A serine at the head of a helix, just past a tyrosine-bearing loop, was the landmark of this site on the target, an anti-sigma factor antagonist.

Target sequence: MNINLDLEIIDDQLSKKLLLSGEIDAYTAPKLKEALLPLTKETGKEVIVDLENVKYMDSTGLGVFISALKSSKEHNSSFKLINLQERVERLFKITSLDKIMTIENSLRGGNK

Starting nanobody: EVQLLESGGGLVQPGGSLRLSCAASGFNFSDDLMYWVRQAPGKGPEWVSTISWDEGLPYYADSVKGRFTISRDNSKNTLYLQMNSLRAEDTAVYYCAKLLYDDGGNYLDYRGQGTLVTVSS

The predicted pose of the binder on its target:
């Protein structure tokens, strides 16, 4: 059993926010995908994934977010990531997926 | 242990086509996200395209969208990049790439040796 990822969905009329805590890897990515993809299928809603408490992610997590982005475009919802820790944000920058994802980190220090 | 070997580069005229291949070994290819990066002479690396492991979902940089097609064949552990309507600005060394993780949990951008594509009249 792998329980390295906890998730909580906060659903209101305008948005669905998925709060994640722990690690996203091959063991936890299926749980994330099962929770996240259905949220992206609701037309007109903003899907927000909060990564403040996610300290580690690998390429399987990137795959889930790529799938969520495609689903959001297909269903005319919006999809964004917020509060990425520096190590996880670097993963998006290394792969250049930060250029296709909407990422909002309001409290992070600047990067040179 | 991990090995990525790019091939298929060469000299081509503008408007031409090339297909790049990347032979992969030493890891579970079918469970991994793969991408192409290119580096023009004197420039920094530029992301070209990514393909997910699950459904093979492709994404492209705006500069190549509509002209390049990324694909994978998990039975052959091979990543492909079909490049059509090539332009002089596509001249670069092309690398296939994957993420690696060291013992400290740090991400590393692992690339093969690259294959040179030259687009010139």
């Amino acid at each position: 059993m792998n329980i390295n990822l906890d998730l909580e969905i906060i659903d209101d009329q305008l948005s669905k926010k998925l709060l994640l805590s722990g690690e996203i890897d091959a063991y936890t990515a299926p749980k994330l995908k099962e929770a996240l993809l259905p949220l992206t299928k609701e037309t007109g809603k903003e899907v927000i994934v909060d990564l403040e408490n996610v300290k580690y992610m690998d390429s399987t997590g990137l795959g889930v977010f790529i799938s969520a982005l495609k689903s959001s475009k297909e269903h005319n919802s919006s999809f964004k990531l917020i509060n990425l820790q520096e190590r996880v944000e670097r993963l998006f920058k290394i792969t250049s997926l930060d250029k296709i994802m909407t990422i909002e980190n309001s409290l992070r220090g600047g990067n040179k | 242990e991990v090995q990525l070997l790019e091939s298929g580069g060469g000299l081509v005229q503008p408007g031409g086509s090339l297909r790049l291949s990347c032979a992969a070994s030493g890891f579970n290819f079918s469970d991994d996200l793969m991408y192409w990066v290119r580096q023009a002479p004197g420039k920094g690396p530029e992301w070209v395209s990514t393909i997910s492991w699950d459904e093979g979902l492709p994404y492209y940089a705006d500069s190549v969208k509509g002209r390049f097609t990324i694909s994978r064949d998990n039975s052959k552990n091979t990543l492909y990049l079909q490049m059509n309507s090539l332009r002089a600005e596509d001249t670069a060394v092309y690398y296939c790439a994957k993420l690696l993780y060291d013992d400290g949990g740090n991400y590393l951008d692992y690339r093969g040796q690259g294959t040179l594509v030259t687009v010139s009249s």

All structures and binding outcomes here were computed, and none was tested by experiment. Numbering runs sequentially along each chain and follows no antibody scheme. Each round mutated the working design, meaning the best binder so far. At first that was the starting nanobody, which could not be placed reliably on the target.

Round 1 combined Leu57→Glu + Tyr101→Leu, in CDR2 and CDR3, where neither original residue had assignable contacts. The variant was predicted to bind about as well as the working design. It also lacked a dependable pose, leaving no contacts to interpret, and was set aside.

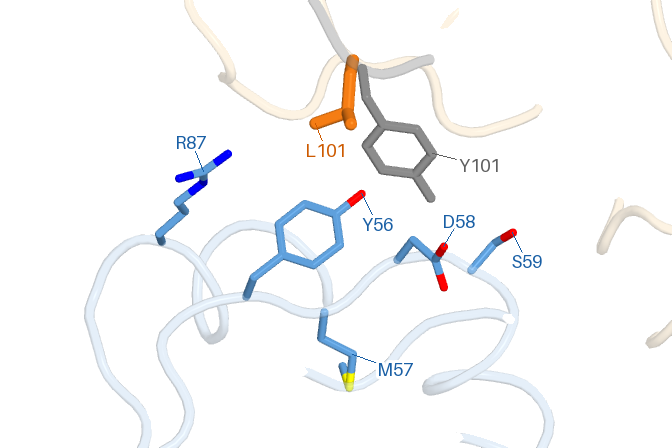
Tyr101→Leu near target Tyr56, Asp58 and Ser59, with the old side chain gray, the new one orange and target residues blue. Dashes in these pictures mark polar contacts in a single prediction; the text follows the consensus of the predictions, so the two can differ.

Round 2 tried Leu57→Ile + Asn106→Asp on the same unplaced nanobody. Modelled contact with the target strengthened, and both mutations were kept. A defined pose emerged, with binder Ile57 against target Ile66, Ser67 and Lys70, and binder Asp106 in a salt bridge with target Arg90. A branched hydrophobe on one helix and a complementary charge on another plausibly anchored the two loops, though their shares could not be separated.

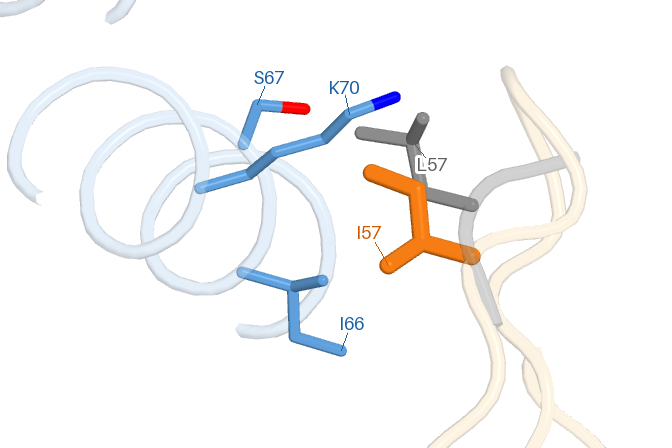
Leu57→Ile beside target Ile66, Ser67 and Lys70.

Round 3 made Leu99→Pro + Asp109→Glu in CDR3. The leucine had rested on target Leu91, Ile94 and Thr95, and the aspartate on Ile94. The predicted grip was about as tight as before, so neither was adopted. Pro99 retained target Leu91 and Thr95, while Glu109 only grazed Ile94. Binder Trp53 gained a hydrogen bond to the target Ser59 backbone, perhaps offsetting the lost packing.

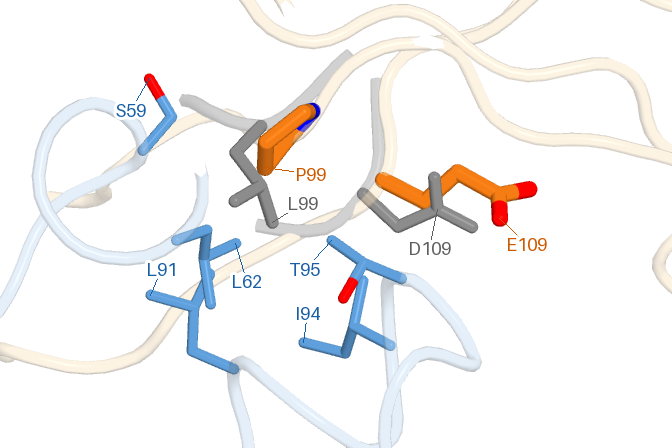
Leu99→Pro + Asp109→Glu near target Leu91, Ile94 and Thr95.

Round 4 paired Ser52→Thr + Tyr107→Val. The CDR2 serine had touched target Ile66, while the CDR3 tyrosine had met target Met57, Arg87 and Leu91 and hydrogen-bonded to the Met57 backbone. Computed binding was lower, and the pose became uncertain. Valine has neither the reach nor the hydroxyl of tyrosine, a possible cause, although threonine may also have crowded the helix.

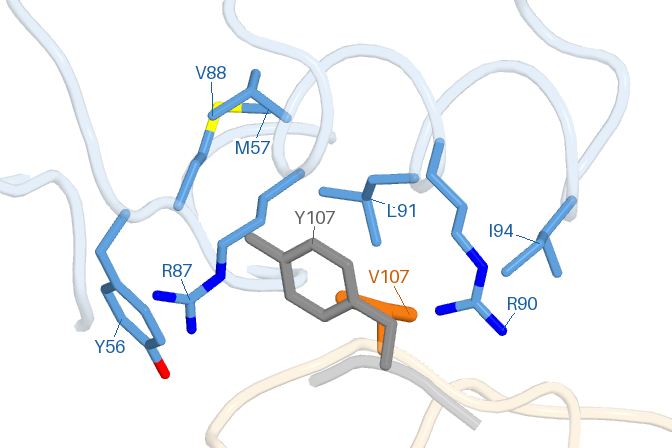
Tyr107→Val near target Met57, Arg87 and Leu91.

Round 5 introduced Leu33→Ala + Trp53→Gln, replacing a CDR1 contact with target Leu62 and a CDR2 contact with target Thr60. The variant was expected to fall far short of the working design. No reliable placement remained, perhaps because too much nonpolar surface was removed at once.

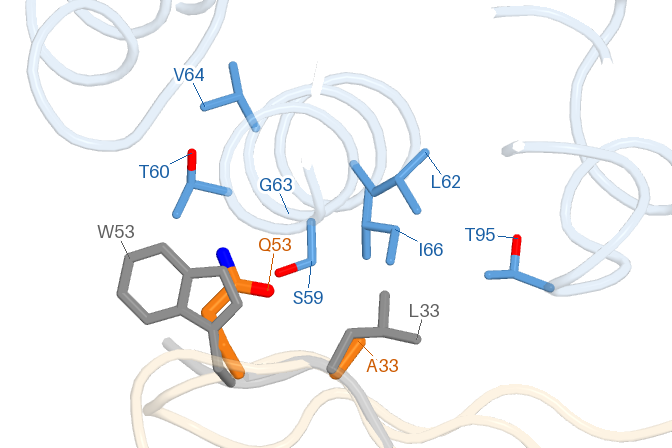
Leu33→Ala + Trp53→Gln, laid onto the earlier design's pose, near target Ser59, Thr60 and Leu62.

Round 6 brought Asp31→Ile + Asp32→Glu to CDR1. The first aspartate had skimmed target Ser59 and Thr60, and the second had hydrogen-bonded to Ser59. The variant was predicted to bind more avidly and became the working design. Ile31 settled on target Thr60, Glu32 preserved the hydrogen bond, and binder Trp53 gained one to the target Ser59 backbone. Added packing alongside the polar contacts probably suited the start of this helix.

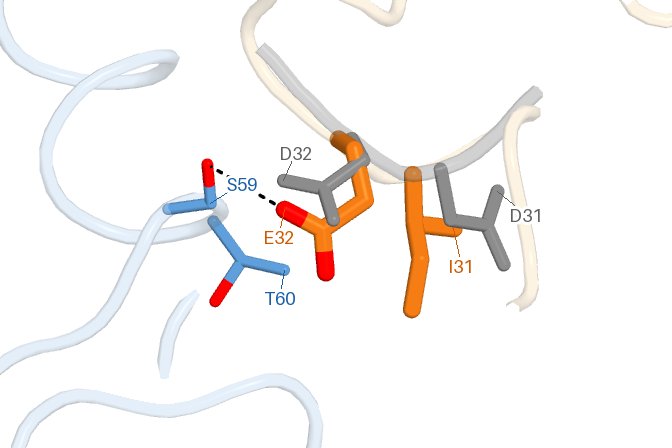
Asp31→Ile + Asp32→Glu beside target Ser59 and Thr60.

Round 7 applied Asp54→His + Tyr59→Glu in CDR2. The aspartate had formed a salt bridge with target Lys33, and the tyrosine had covered target Ile66, Leu69 and Ile100. The modelled interaction weakened. His54 still touched and hydrogen-bonded to target Lys33, but Glu59 kept only target Ile100, and binder Ser52 left target Ile66. Losing the ion pair and putting a carboxylate on a greasy patch could both have cost something.

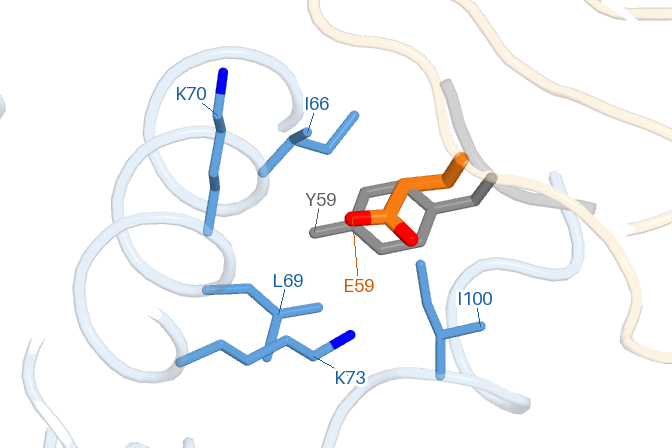
Tyr59→Glu near target Ile66, Leu69 and Ile100.

Round 8 tested Tyr35→Asn + Tyr59→Asn. The first ring, in CDR1, had leaned on target Thr95, and the second on target Ile66, Leu69 and Ile100. The binder was predicted to grip far more loosely and had no settled pose. Short, polar asparagines presumably could not fill the space the rings had occupied.

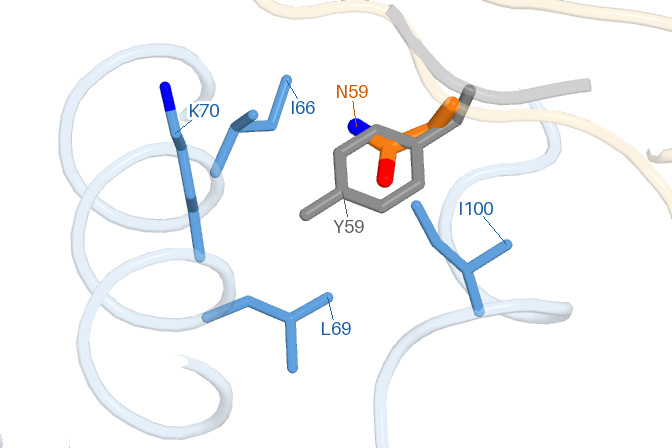
Tyr59→Asn near target Ile66, Leu69, Lys70 and Ile100.

Round 9 made Thr50→Leu + Ile57→Phe in CDR2. The threonine had brushed target Thr95 and Leu97, and the isoleucine had sat against target Ile66, Ser67 and Lys70. Computed binding was much lower, with no trustworthy pose. Both replacements were bulkier, so crowding was a reasonable guess.

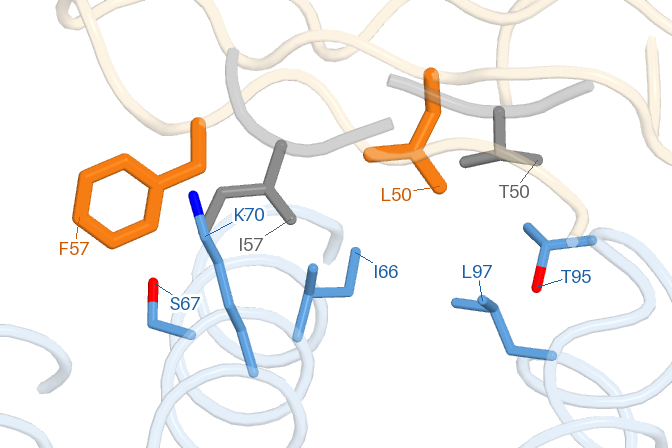
Thr50→Leu + Ile57→Phe near target Ile66, Lys70, Thr95 and Leu97.

Round 10 combined Leu99→Val + Asp109→Glu. The leucine had contacted target Leu91 and Thr95, and the aspartate target Ile94. The variant was expected to surpass the working design, and replaced it. Val99 touched only target Leu91, Glu109 stayed on target Ile94, and binder Tyr101 newly reached Leu91. The smaller valine may have let that ring settle closer. Glu109 had brought no net gain alongside proline in round 3, which hinted at valine's role, but the backgrounds differed.

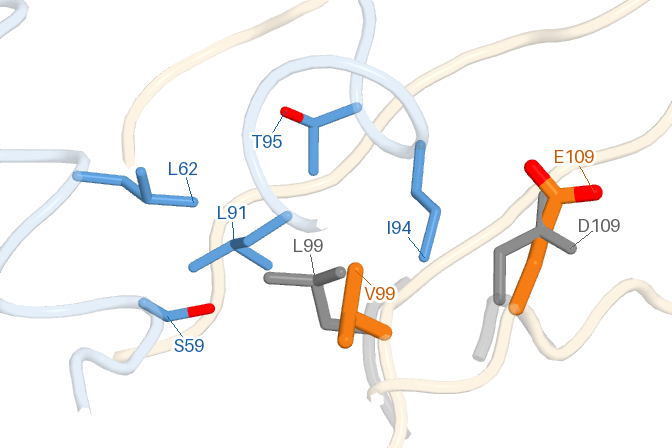
Leu99→Val + Asp109→Glu near target Leu91, Ile94 and Thr95.

Round 11 tried Ser52→Trp + Tyr101→Arg. The serine had adjoined target Ile66, while the tyrosine had lain against target Asp58, Ser59 and Leu91, hydrogen-bonding to the side chain and backbone of Ser59. The variant was predicted to bind far less avidly. Trp52 met target Gly63, Ile66 and Ser67, and Arg101 met target Tyr56 but approached target Arg87. Charge repulsion and lost hydrogen bonds may have outweighed a new salt bridge from binder Asp106 to that Arg87, and tryptophan's bulk could have contributed.

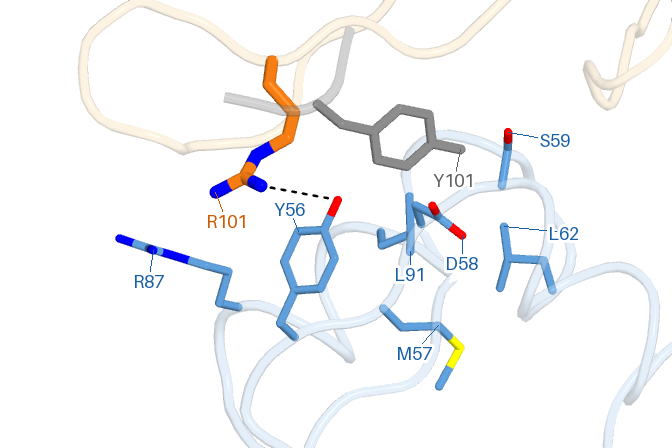
Tyr101→Arg near target Tyr56, Ser59, Arg87 and Leu91.

Round 12 paired Ile57→Phe + Tyr107→His. The isoleucine had spanned target Ile66, Ser67 and Lys70, while the tyrosine had touched target Tyr56, Arg87 and Leu91 and bonded to the Met57 backbone. Contact with the target was predicted to weaken. Phe57 lost target Ser67, and His107 merely grazed target Ile94. Target Arg87 exchanged its hydrogen bond to binder Gly105 for a salt bridge to binder Asp103, apparently too little compensation for the vacated contacts.

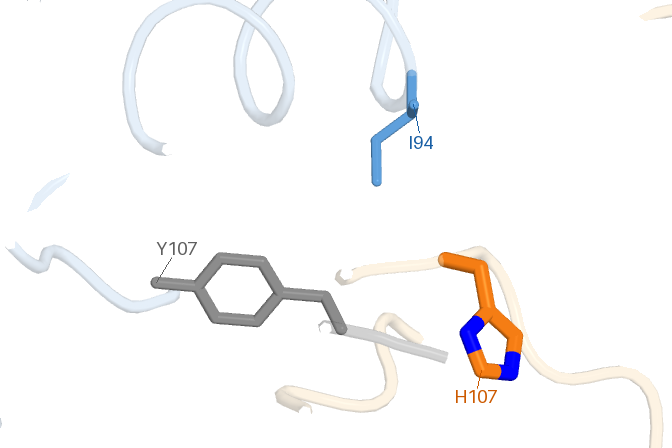
Tyr107→His near target Ile94, with the old binder laid onto the new pose.

Round 13 introduced Ile57→Phe + Glu109→Ile, changing the same helix-facing isoleucine and a glutamate that had rested on target Ile94. The modelled grip loosened. Ile109 kept target Ile94, but Phe57 held only target Lys70, and binder Tyr101 lost a hydrogen bond to target Ser59. The flat ring seemed to follow the helix less closely than isoleucine had.

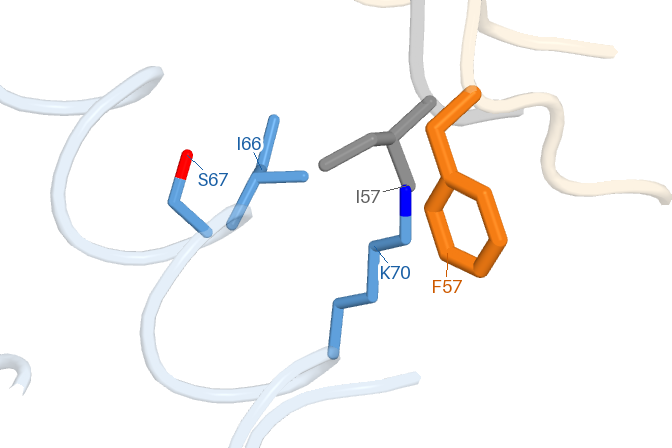
Ile57→Phe beside target Ile66, Ser67 and Lys70.

Round 14 used Ile57→Tyr + Glu109→Ile, starting from those same contacts. Computed binding was again lower than the working design's. Tyr57 reached only target Lys70, Ile109 stayed on target Ile94, and the binder Leu33 backbone lost its hydrogen bond to target Ser59. This also suggested a poor aromatic fit, though the shared Ile109 could have contributed in both rounds.

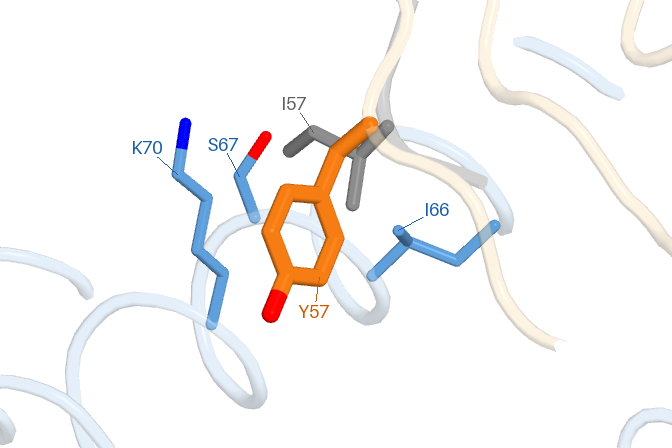
Ile57→Tyr beside target Ile66, Ser67 and Lys70.

Round 15 made Ile57→Gln + Glu109→Leu, again altering the contacts around target Ile66 and Ile94. The variant was expected to fall far short of the working design. Leu109 maintained its contact, but Gln57 scarcely reached target Ser67 and Lys70. Binder Leu33 lost its bond to target Ser59, and binder Tyr101 left target Leu91. Removing the nonpolar support in CDR2 may have unsettled the other loops.

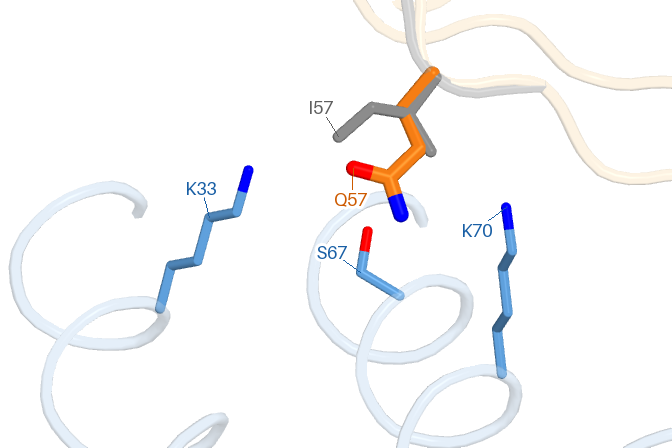
Ile57→Gln near target Lys33, Ser67 and Lys70, with the old binder laid onto the new pose.

Round 16 combined Trp53→Gly + Leu108→Ile. The tryptophan had covered target Thr60 and hydrogen-bonded to the Ser59 backbone, while the CDR3 leucine had brushed target Ile94. The variant was predicted to bind far more avidly, and both mutations were carried forward. Gly53 made no persistent contact, and Ile108 remained marginal. Binder Ile31 picked up packing on target Thr60 and binder Glu55 a hydrogen bond to target Ser67, while binder Asp54 lost its salt bridge to target Lys33. Glycine may have let CDR2 relax, but the contacts did not explain so large a gain.

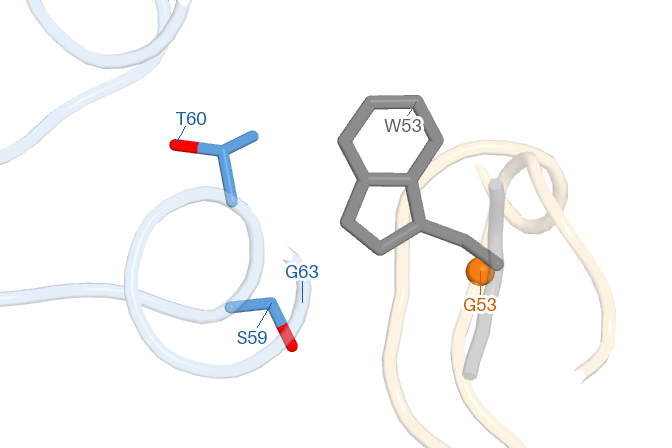
Trp53→Gly near target Ser59, Thr60 and Gly63.

Round 17 tested Leu33→Pro + Asp103→Glu. The leucine had touched target Leu62 and Thr95 and made a backbone hydrogen bond to Ser59, whereas the CDR3 aspartate had no stable partner. The modelled interaction weakened sharply. Pro33 lay against target Ser59 and Leu62 without that bond, Glu103 remained unengaged, and binder Tyr101 lost contacts with target Ser59 and Leu91. Proline lacks an amide hydrogen, making it the likelier cause.

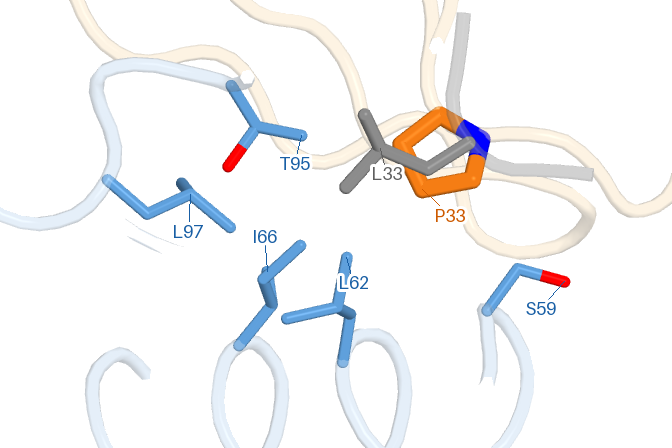
Leu33→Pro near target Ser59, Leu62 and Thr95.

Round 18 applied Gly105→Ala + Glu109→Leu in CDR3. The glycine backbone had hydrogen-bonded to target Arg87, and the glutamate had by then only skimmed target Ile94. The predicted grip was looser. Both contacts survived, but binder Ile31 left target Thr60, binder Leu33 shifted from target Thr95 to Ile66, and binder Tyr101 lost a hydrogen bond to target Ser59. The cost therefore seemed indirect.

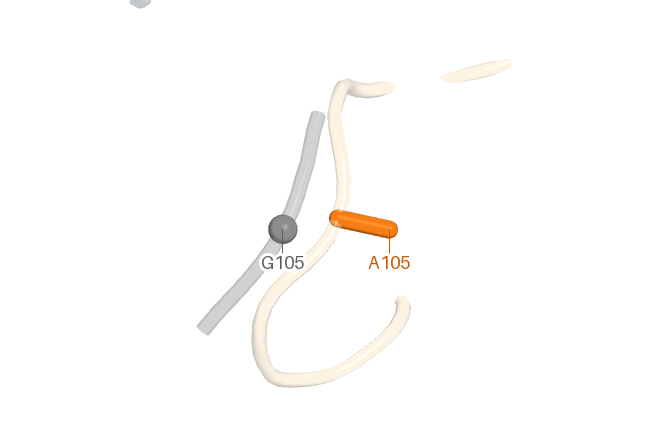
Gly105→Ala, with no target residue close enough to be drawn.

The best design overall came from round 16, with a confident modelled interface and predicted binding far above the starting nanobody's. It carried Asp31→Ile + Asp32→Glu + Trp53→Gly + Leu57→Ile + Leu99→Val + Asn106→Asp + Leu108→Ile + Asp109→Glu.

Final sequence: EVQLLESGGGLVQPGGSLRLSCAASGFNFSIELMYWVRQAPGKGPEWVSTISGDEGIPYYADSVKGRFTISRDNSKNTLYLQMNSLRAEDTAVYYCAKVLYDDGGDYIEYRGQGTLVTVSS

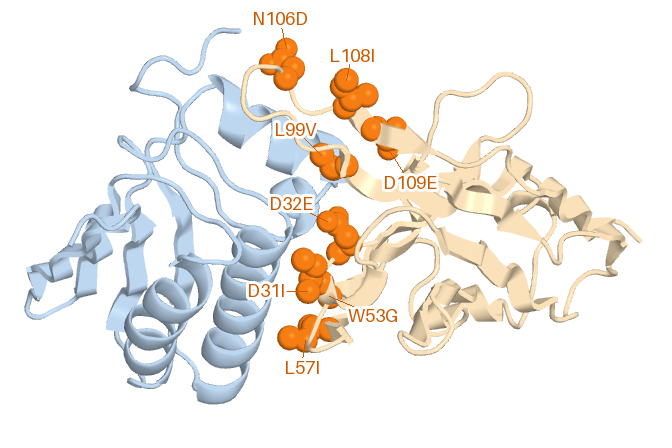
The whole final complex, with the target pale blue, the binder pale orange and side chains that differ from the start as orange spheres.

The predictions favored a binder that surrounded target Ser59 with hydrogen bonds, supplied by Glu32, Tyr101 and the Leu33 backbone. Around that center they favored nonpolar packing: binder Ile31 on target Thr60, Leu33 on target Leu62, a compact, branched Ile57 on target Ile66, and Val99 on target Leu91. Binder tyrosines at 35, 59 and 107 covered target Thr95, the Ile66 patch and the Tyr56 loop, respectively. Acidic Glu55 and Asp106 on the binder matched target Lys33 and Arg90, and glycine sufficed at binder position 53.

The predictions disfavored variants that replaced the binder's interface tyrosines, enlarged positions 50 or 52, or carried an aromatic or glutamine at 57, alanine or proline at 33, a positive charge at 101, or an aliphatic residue at 109. Because mutations always came in pairs, each of these single-position preferences remained an inference.